Antibody Fv designs against an L7Ae-like ribosomal protein

The target was a 50S ribosomal protein L7Ae-like protein from Oscillospiraceae, or possibly one domain of it. The site spanned a helical face, neighbouring strands and their connecting loops, with nonpolar side chains set among lysines and acidic residues.

Target sequence: MCRSMPMYRRKKMSSKLTDCDNLVVGVRQAKRLLSERNVSKAYIAKDADPYITDPIIKKLKKLDIETEMVPSKKELGKMCKIDVDAAIAVIKKN

Starting Fv: VH: EVKLEESGGGLVQPGGSMKLSCVASGFKFSSHTMNWVRQSPEKGLEWVAEIKSSSQGGGTHYAESVKGRFTISRDDSKSSVYLQMNNLRPEDTGIYYCTRQFVLILDYWGQGTLVTVSA VL: DIVLTQSPASLAVSLGQRATISCRASESDSGGGINFLNWFQQKPGQPPKLLIYSIKNLESGVPARFSGSGSGTDFSLNIHPMEEDDIAMYFCQQGGFGSSTFGGGTKLEIK

The predicted pose of the binder on its target:
């Protein structure tokens, strides 16, 4: 995903998803990286189960981490270039 | 401490124009979608326009009632969002709030600026 | 478009009792139930202030006597016990892409 798209071509899409080395998909990994203060940006699917996403949104809000809402889990999966739906994706700091 | 300060409201005749400004401080302005929301006794709270964060490409969206007449814009170097209002109608009368967005939450609001459209 | 209908439009509650405000959406959000339903309090001469976000999460600094609940298209704000500081207008709001909608408001008073 990130490596398959030139940086200049993605100006209108979120440029953060072009950073493949730092992209991490999944609720469990997002929780871990947030606890480590190692998240620079997050993506949350609007139709994801709130039981899954609410704890993460609370932490993102408290830490004031740049967060982008995506219309659906299907769309977020496509943005991450995976064949499955995604509820959450984050960009690591390093 | 997040602060939002609107200005530019006042009295204007139907068909007139007015530009509202909102200056933000206390957060990274370029990372946030910003909104205008207005309030009147007749219609209550009514969302007017949004402008996406610059990192999301700065896209704009408008309520149907203002589409074609209002333009939202932003200047990240001044931490400011604007609302250009043209061809104003009496039903545009109300208090106009600048709001910050986090996720799909309007979490901080300014004090508002009054716009009165009257013959 | 989603229309949010609040009820009642006006509510008088004795100090110490429970106030319950309802918000009903005209349809589900695309892809399922509404998950980003927020509640605001507005006192005279002030802007709305966020109380609860995403149905049930208290904003920082909001007293625990406020709570939110609901799912699908039916949502509630509860205040228990009712205090004088809670006299205000209350609005629900549904966040959406390229649009946002508000309920008509509920005026809460002391009986």
């Amino acid at each position: 995903m990130c490596r398959s798209m030139p940086m200049y071509r993605r100006k209108k899409m979120s440029s953060k998803l072009t950073d493949c080395d730092n992209l991490v998909v999944g609720v469990r990994q997002a929780k871990r990286l947030l606890s480590e203060r190692n998240v620079s940006k997050a993506y949350i699917a609007k139709d994801a189960d709130p039981y899954i996403t609410d704890p993460i949104i609370k932490k993102l809000k408290k830490l004031d981490i740049e967060t982008e809402m995506v219309p659906s889990k299907k769309e977020l999966g496509k943005m991450c270039k995976i064949d499955v739906d995604a509820a959450i994706a984050v960009i690591k700091k390093n | 401490e997040v602060k939002l300060e609107e200005s530019g409201g006042g009295l204007v005749q139907p068909g007139g124009s007015m530009k509202l400004s909102c200056v933000a401080s206390g957060f990274k302005f370029s990372s946030h979608t910003m909104n205008w929301v207005r309030q009147s006794p007749e219609k209550g709270l009514e969302w007017v326009a949004e402008i996406k964060s610059s990192s999301q490409g700065g896209g704009t969206h408008y309520a149907e009632s203002v589409k074609g007449r209002f333009t939202i814009s932003r200047d990240d170097s001044k931490s400011s969002v604007y609302l250009q209002m043209n061809n104003l109608r009496p039903e545009d009368t109300g208090i106009y709030y600048c709001t910050r967005q986090f996720v799909l939450i309007l979490d901080y609001w300014g004090q508002g600026t009054l716009v009165t459209v009257s013959a | 478009d989603i229309v949010l209908t609040q009820s009642p439009a006006s509510l008088a509650v004795s100090l110490g009792q429970r106030a319950t405000i309802s918000c009903r959406a005209s349809e589900s959000d695309s892809g399922g139930g509404i998950n980003f339903l927020n509640w605001f309090q507005q006192k005279p001469g002030q802007p709305p202030k966020l109380l609860i976000y995403s149905i049930k999460n208290l904003e920082s600094g909001v007293p625990a006597r406020f709570s939110g609940s609901g799912s699908g298209t039916d949502f509630s704000l509860n205040i228990h016990p009712m205090e004088e500081d809670d006299i205000a207008m209350y609005f629900c709001q549904q966040g959406g892409f390229g649009s946002s909608t508000f309920g008509g408001g509920t005026k809460l008073e002391i009986k």

All structures were modelled, and changes in binding were judged from those predictions rather than measured at the bench. Heavy- and light-chain residues carry the prefixes H: and L: and are numbered sequentially along each chain; unprefixed residues are the target's. Each design was made from, and compared with, the best so far, called the incumbent.

In the starting complex, H:F102, H:V103 and H:L104 of CDR-H3 lay across L60, K61, T67, M69 and K46, with L:F36 and L:F97 also against M69. Around them, salt bridges joined H:R100 to D64, L:D29 to K46, and both H:D107 and L:E59 to K61.

The first design combined H:S55R, H:D107Y and L:S54D, and ranked about level with the start. In CDR-H2, arginine turned a hydrogen bond to E66 into a salt bridge. However, K61 lost its salt bridges, gaining a hydrogen bond from H:Y108, and L:D54 put an acid beside the target's D54. Gains and losses may have cancelled, and the start remained the incumbent.

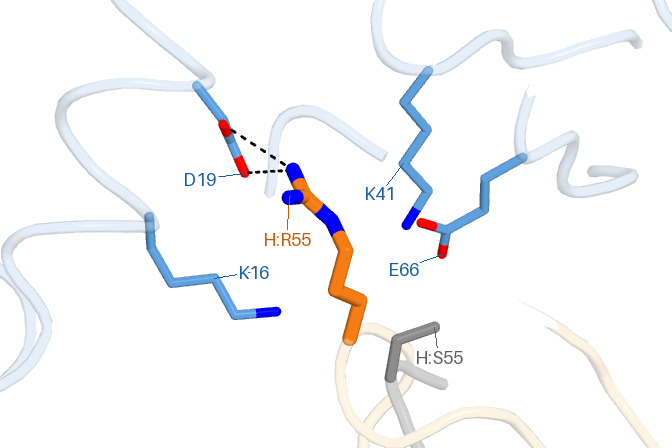
H:S55R with target K16, D19, K41 and E66; close-ups show the old side chain in gray, the new in orange and the target's residues in blue. In every panel, a dashed line is a polar contact in that particular model; the description keeps to bonds found in a majority of the models.

H:F27W, H:F102R and L:F97W together ranked far worse. The model could not place this Fv reliably, so its contacts were unknown. H:F27 had only grazed D64, but H:F102 had rested on L60, K61 and T67, where arginine would plausibly fit poorly and face a like charge.

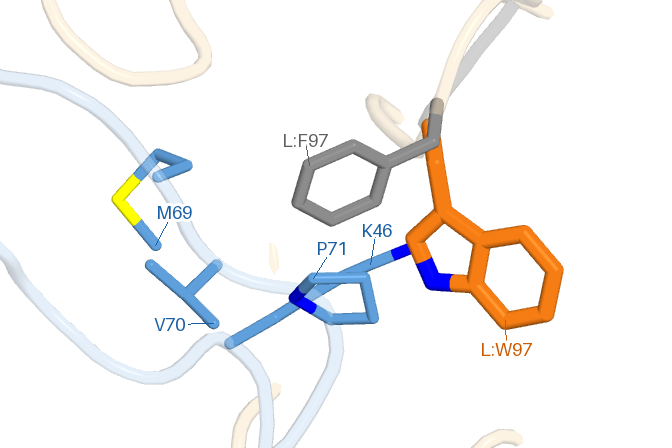
L:F97W laid onto the incumbent's pose, with K46, M69, V70 and P71.

With H:S55P and L:N35M, the ranking was essentially unchanged and the incumbent stayed. Proline touched E66 without serine's hydrogen bond, suggesting that bond was dispensable here. In CDR-L1, methionine gave up asparagine's contact with P50, but neighbouring L:I34 took it over and hydrogen-bonded to K46 through its backbone.

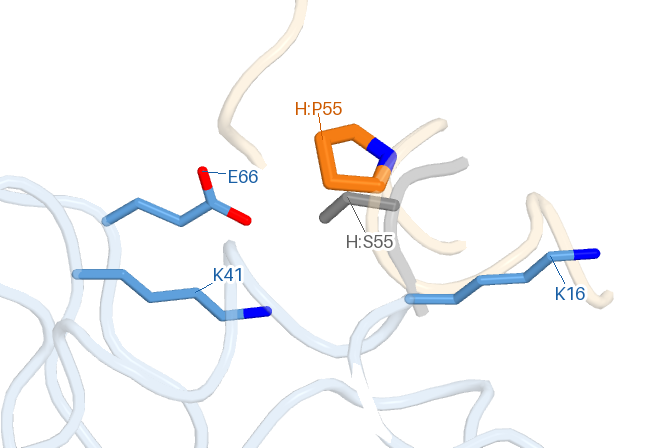
H:S55P with K16, K41 and E66.

L:Y53F with L:G95D was expected to be a weaker binder. The framework ring still lay against K58 and K61 without its hydroxyl, and the CDR-L3 aspartate, like the glycine before it, scarcely reached K46. H:R100 came near the like-charged K61, but the contacts offered no clear explanation.

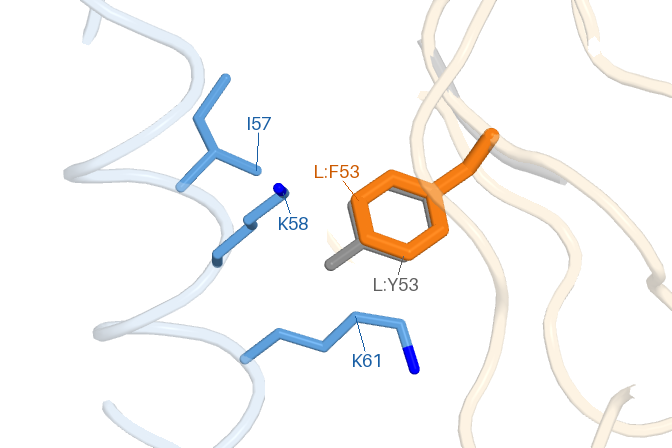
L:Y53F with I57, K58 and K61.

The design carrying H:F102N, L:G95W and L:G96E ranked far worse, with no dependable pose. Asparagine would offer L60 much less nonpolar surface than phenylalanine had. Replacing both CDR-L3 glycines, which had just brushed K46, could also have strained that loop.

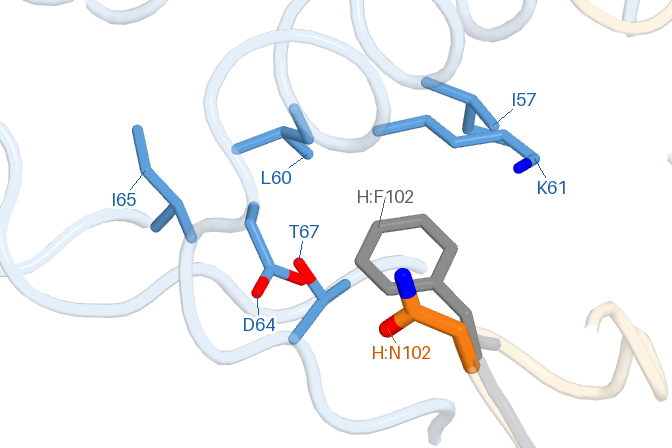
H:F102N laid onto the incumbent's pose, with I57, L60, K61, D64 and T67.

L:E59Q and L:F97W gave a design that ranked worse. In CDR-L2, glutamine reduced the salt bridge with K61 to a hydrogen bond, while tryptophan kept phenylalanine's contacts with K46, M69, V70 and P71. The lost charge was the visible cost, though the larger ring may have contributed.

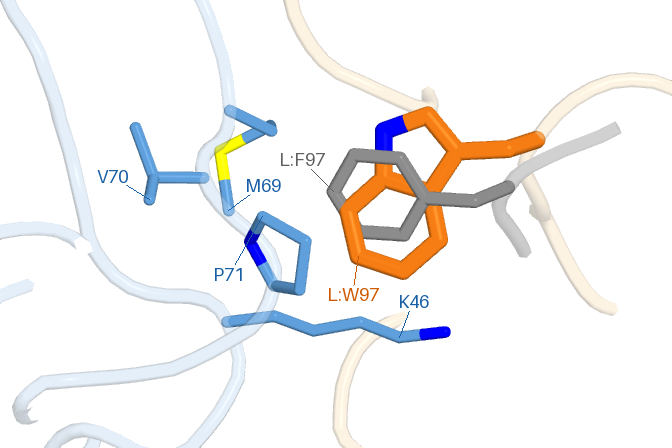
L:F97W with K46, M69, V70 and P71.

H:S31H paired with L:S99G ranked better and became the incumbent. The CDR-H1 histidine sat against E66 as serine had, perhaps covering more of it, and H:D107 now packed against K61 as well as pairing with its charge. L:99 made no steady target contact in either form, so any effect of the glycine was presumably indirect.

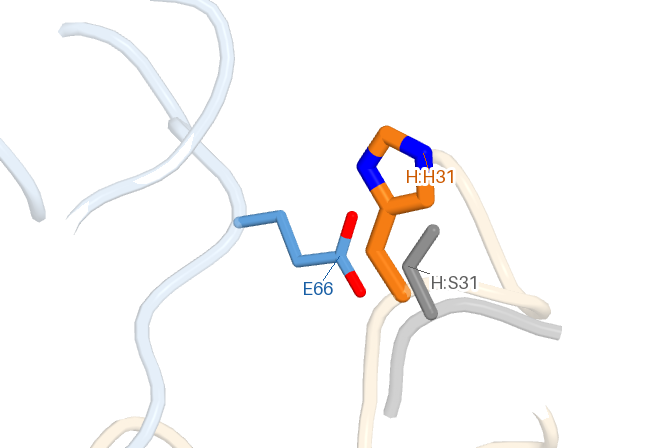
H:S31H with E66.

H:R100L, H:V103L and L:F97D were expected to make a far weaker binder. The pose shifted and the salt bridge from H:100 to D64 vanished. Aspartate abandoned the patch around M69 and P71 that L:F97 had covered, a surface ill suited to a charge. H:L103 kept M69, left T67 and reached I44, K46 and I57, but its own effect could not be separated.

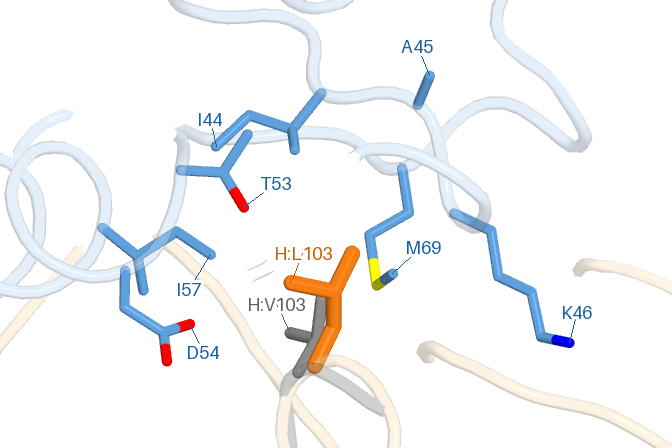
H:V103L, with the old binder laid onto the new pose, beside I44, K46, I57 and M69.

Introducing H:H32R and L:G33E left the ranking about where it was. Arginine replaced histidine's hydrogen bond to D64 with a salt bridge and a bond to its backbone, while the glutamate, like the glycine, found no steady partner. H:D107 lost its packing on K61 and lay near the like-charged D64, possibly offsetting the gain. Neither mutation was kept.

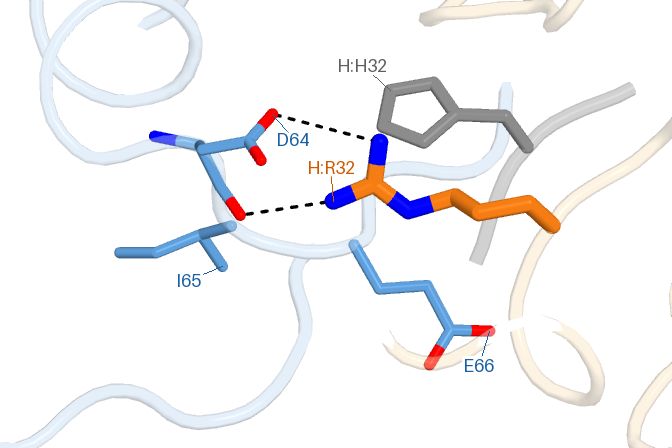
H:H32R with D64, I65 and E66.

Three CDR-H3 mutations, H:V103L, H:L104F and H:D107E, were expected to give a stronger binder, and this design became the incumbent. Leucine kept valine's contacts with T67 and M69 and extended to I57 and E68. Phenylalanine still lay on K46 and M69, and glutamate preserved the salt bridge to K61. In CDR-L1, contacts with P50 and I57 were lost, but L:I34 met T53 and hydrogen-bonded to K46 through its backbone. Larger side chains of similar chemistry probably filled the interface more fully, though no single mutation could be credited.

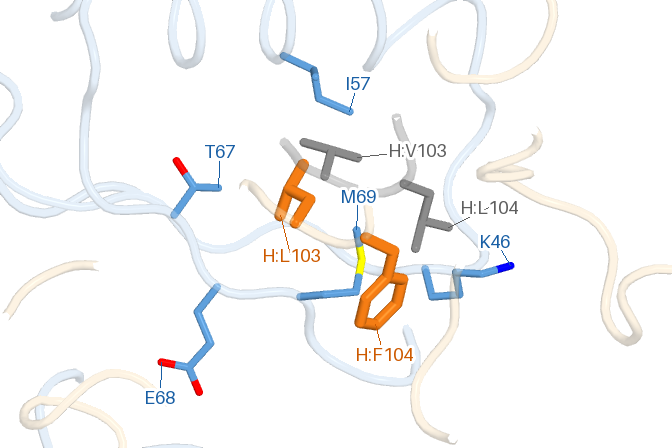
H:V103L and H:L104F with K46, I57, T67, E68 and M69.

H:S55R with H:F102Y ranked far worse. The Fv docked differently, with arginine moving from E66 to D49 and Y51, and tyrosine leaving the L60 patch for K46 and D47. Since H:S55R had appeared earlier in a neutral design, suspicion fell on the added hydroxyl, which might be hard to accommodate beside L60.

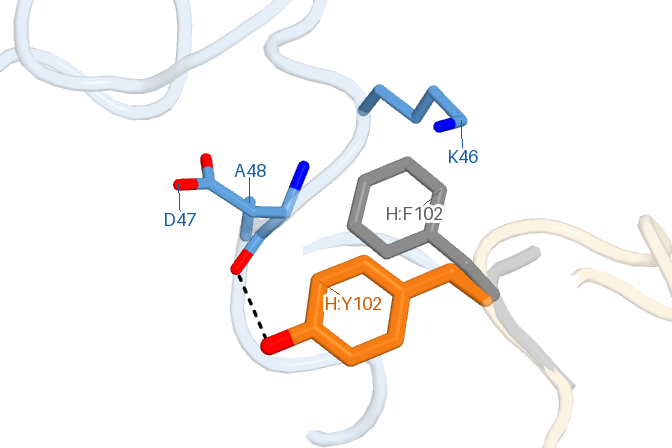
H:F102Y, with the old binder laid onto the new pose, beside K46, D47 and A48.

A design with H:F104R and L:F36V was expected to bind more weakly. Both rings had lain against K46 and M69. Valine retained only M69, and arginine hardly reached even that. The lysine's aliphatic stem probably preferred nonpolar cover to another positive charge.

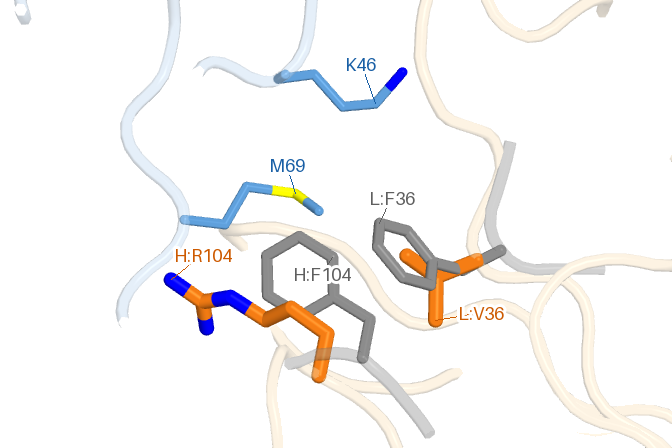
H:F104R and L:F36V with K46 and M69.

H:R100Q, H:L103R and H:F104Y ranked far worse as a set, and no trustworthy pose emerged. Glutamine could not reproduce the salt bridge to D64, and arginine would put a charge where leucine had met I57 and M69. Either was a plausible cause, leaving the tyrosine's effect unknown.

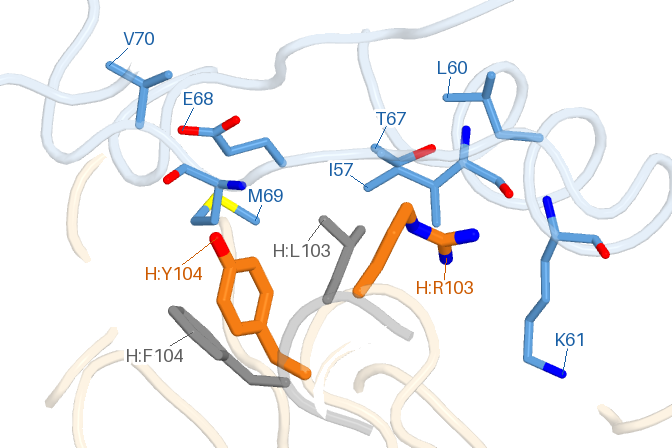
H:L103R and H:F104Y laid onto the incumbent's pose, with I57, L60, K61, T67 and M69.

Combining H:F27L, H:F104L and L:F36Y produced a design that ranked worse. H:L27 lost a marginal contact with D64, while H:L104 still met K46 and M69. Tyrosine kept M69 but lost K46, and L:I34 lost its backbone hydrogen bonds and its contact with T53. The hydroxyl may have unsettled CDR-L1.

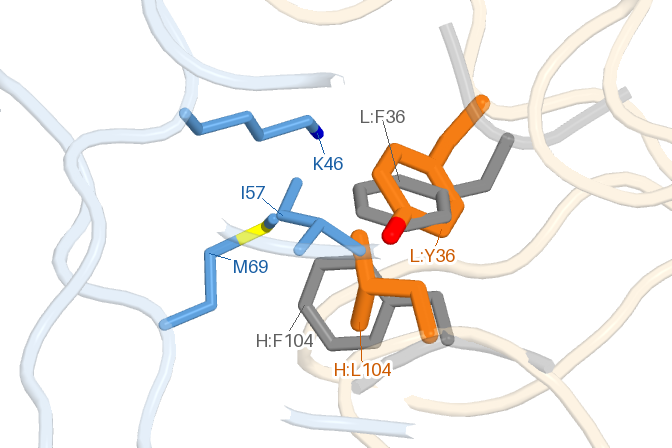
L:F36Y and H:F104L with K46, I57 and M69.

For H:S55L with H:R100S, the prediction was a far weaker binder. The Fv took up another pose, with leucine on Y51 instead of near E66, and serine out of steady contact. H:S55 had already been replaced in neutral designs, so losing the salt bridge to D64 seemed the likelier cause.

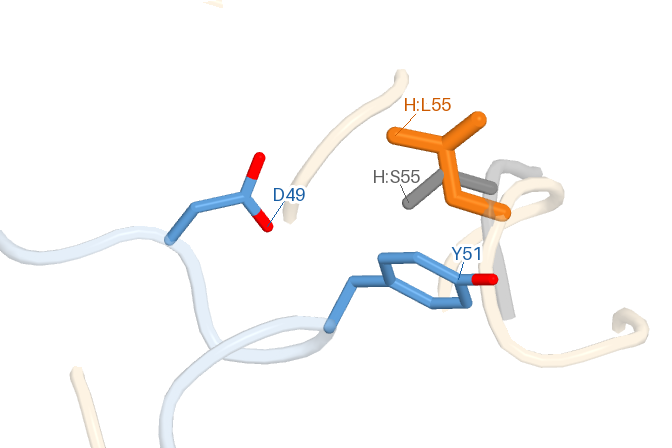
H:S55L, with the old binder laid onto the new pose, beside D49 and Y51.

H:F104R and L:G33S ranked worse than the incumbent. Serine skimmed the K46 to P50 loop much as glycine had. Arginine touched M69 but not K46, and L:F36 lost K46 too. This second setback with H:F104R strengthened the inference that a positive charge did not suit the position.

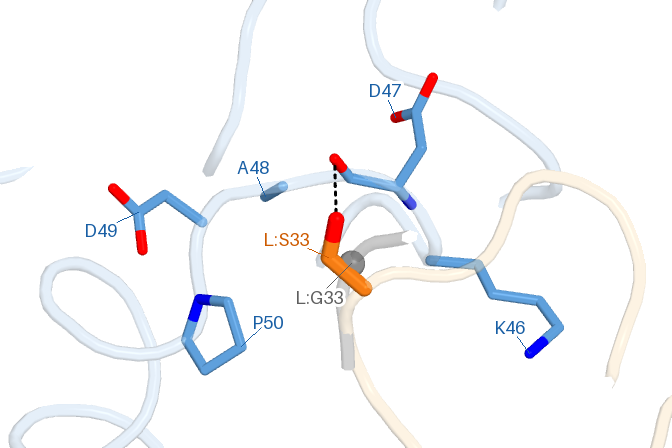
L:G33S with K46, D47, A48 and P50.

H:F104L with L:N57Y was expected to bind about as well as the incumbent, which was retained. Leucine covered K46 and M69 as phenylalanine had. The CDR-L2 tyrosine kept asparagine's hydrogen bond to D54 and added packing on D54 and K58. Either H:104 did not need a ring, or the tyrosine made up the difference.

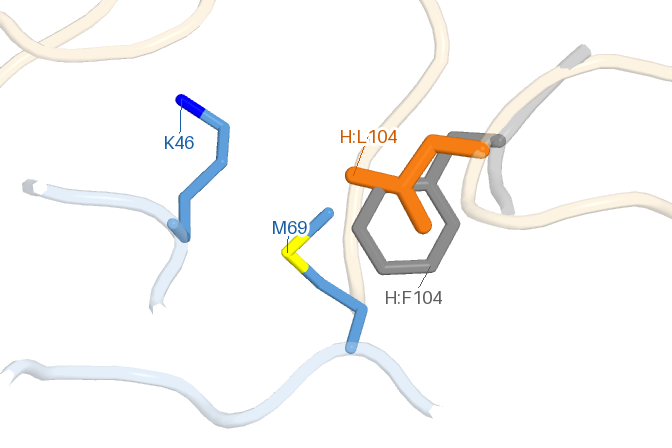
H:F104L with K46 and M69.

The combination of H:F102E, L:G31V and L:F36L ranked far worse and could not be docked with confidence. Glutamate would place an acid against L60 and near D64, apparently a poor trade even with K61 close by. The CDR-L1 mutations, which replaced a glycine grazing D47 and the ring on K46 and M69, may have added to the loss.

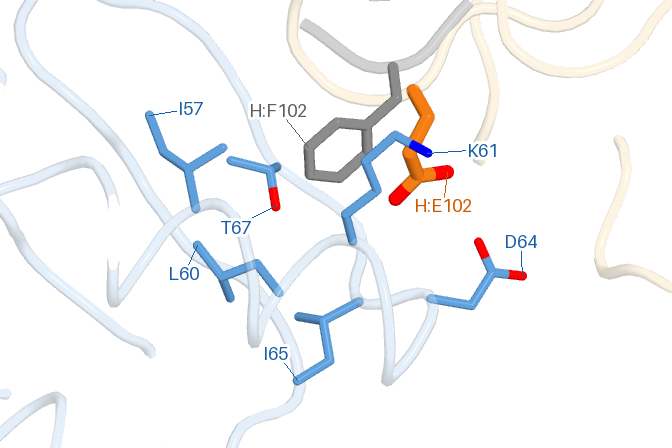
H:F102E laid onto the incumbent's pose, with I57, L60, K61, D64 and T67.

The best design overall carried H:S31H, H:V103L, H:L104F, H:D107E and L:S99G. It ranked far better than the start, and its interface was predicted with confidence.

Final Fv: VH: EVKLEESGGGLVQPGGSMKLSCVASGFKFSHHTMNWVRQSPEKGLEWVAEIKSSSQGGGTHYAESVKGRFTISRDDSKSSVYLQMNNLRPEDTGIYYCTRQFLFILEYWGQGTLVTVSA VL: DIVLTQSPASLAVSLGQRATISCRASESDSGGGINFLNWFQQKPGQPPKLLIYSIKNLESGVPARFSGSGSGTDFSLNIHPMEEDDIAMYFCQQGGFGGSTFGGGTKLEIK

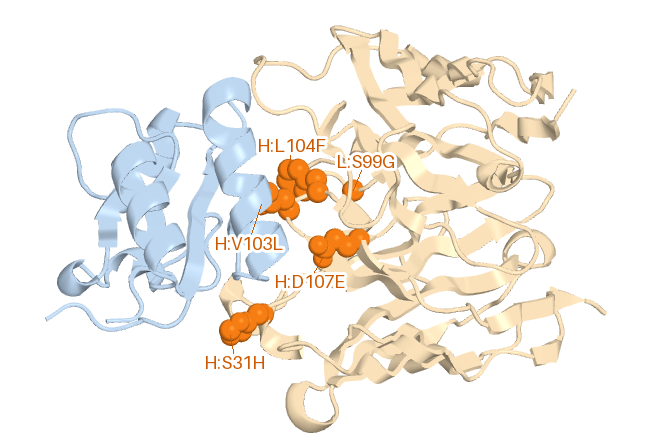
The final complex, with the target in pale blue, the binder in pale orange and side chains that differ from the start as orange spheres.

Taken together, the predictions favored nonpolar cover over I57, L60, M69 and the stem of K46. That meant phenylalanine at H:102, leucine at H:103, phenylalanine or perhaps leucine at H:104, and phenylalanines at L:36 and L:97. Around this core they favored complementary charges, with H:R100 on D64, acids at H:107 and L:59 on K61, and L:D29, never varied, on K46. The best design also had histidine against E66 and the L:I34 backbone bonded to K46, while extra contacts from H:32, H:55 or L:57 came with no net gain.

The predictions argued against putting charges or hydroxyls into the nonpolar core, and most strongly against replacing H:F102 or H:R100. Every design that changed either residue ranked far worse, although each carried other mutations too.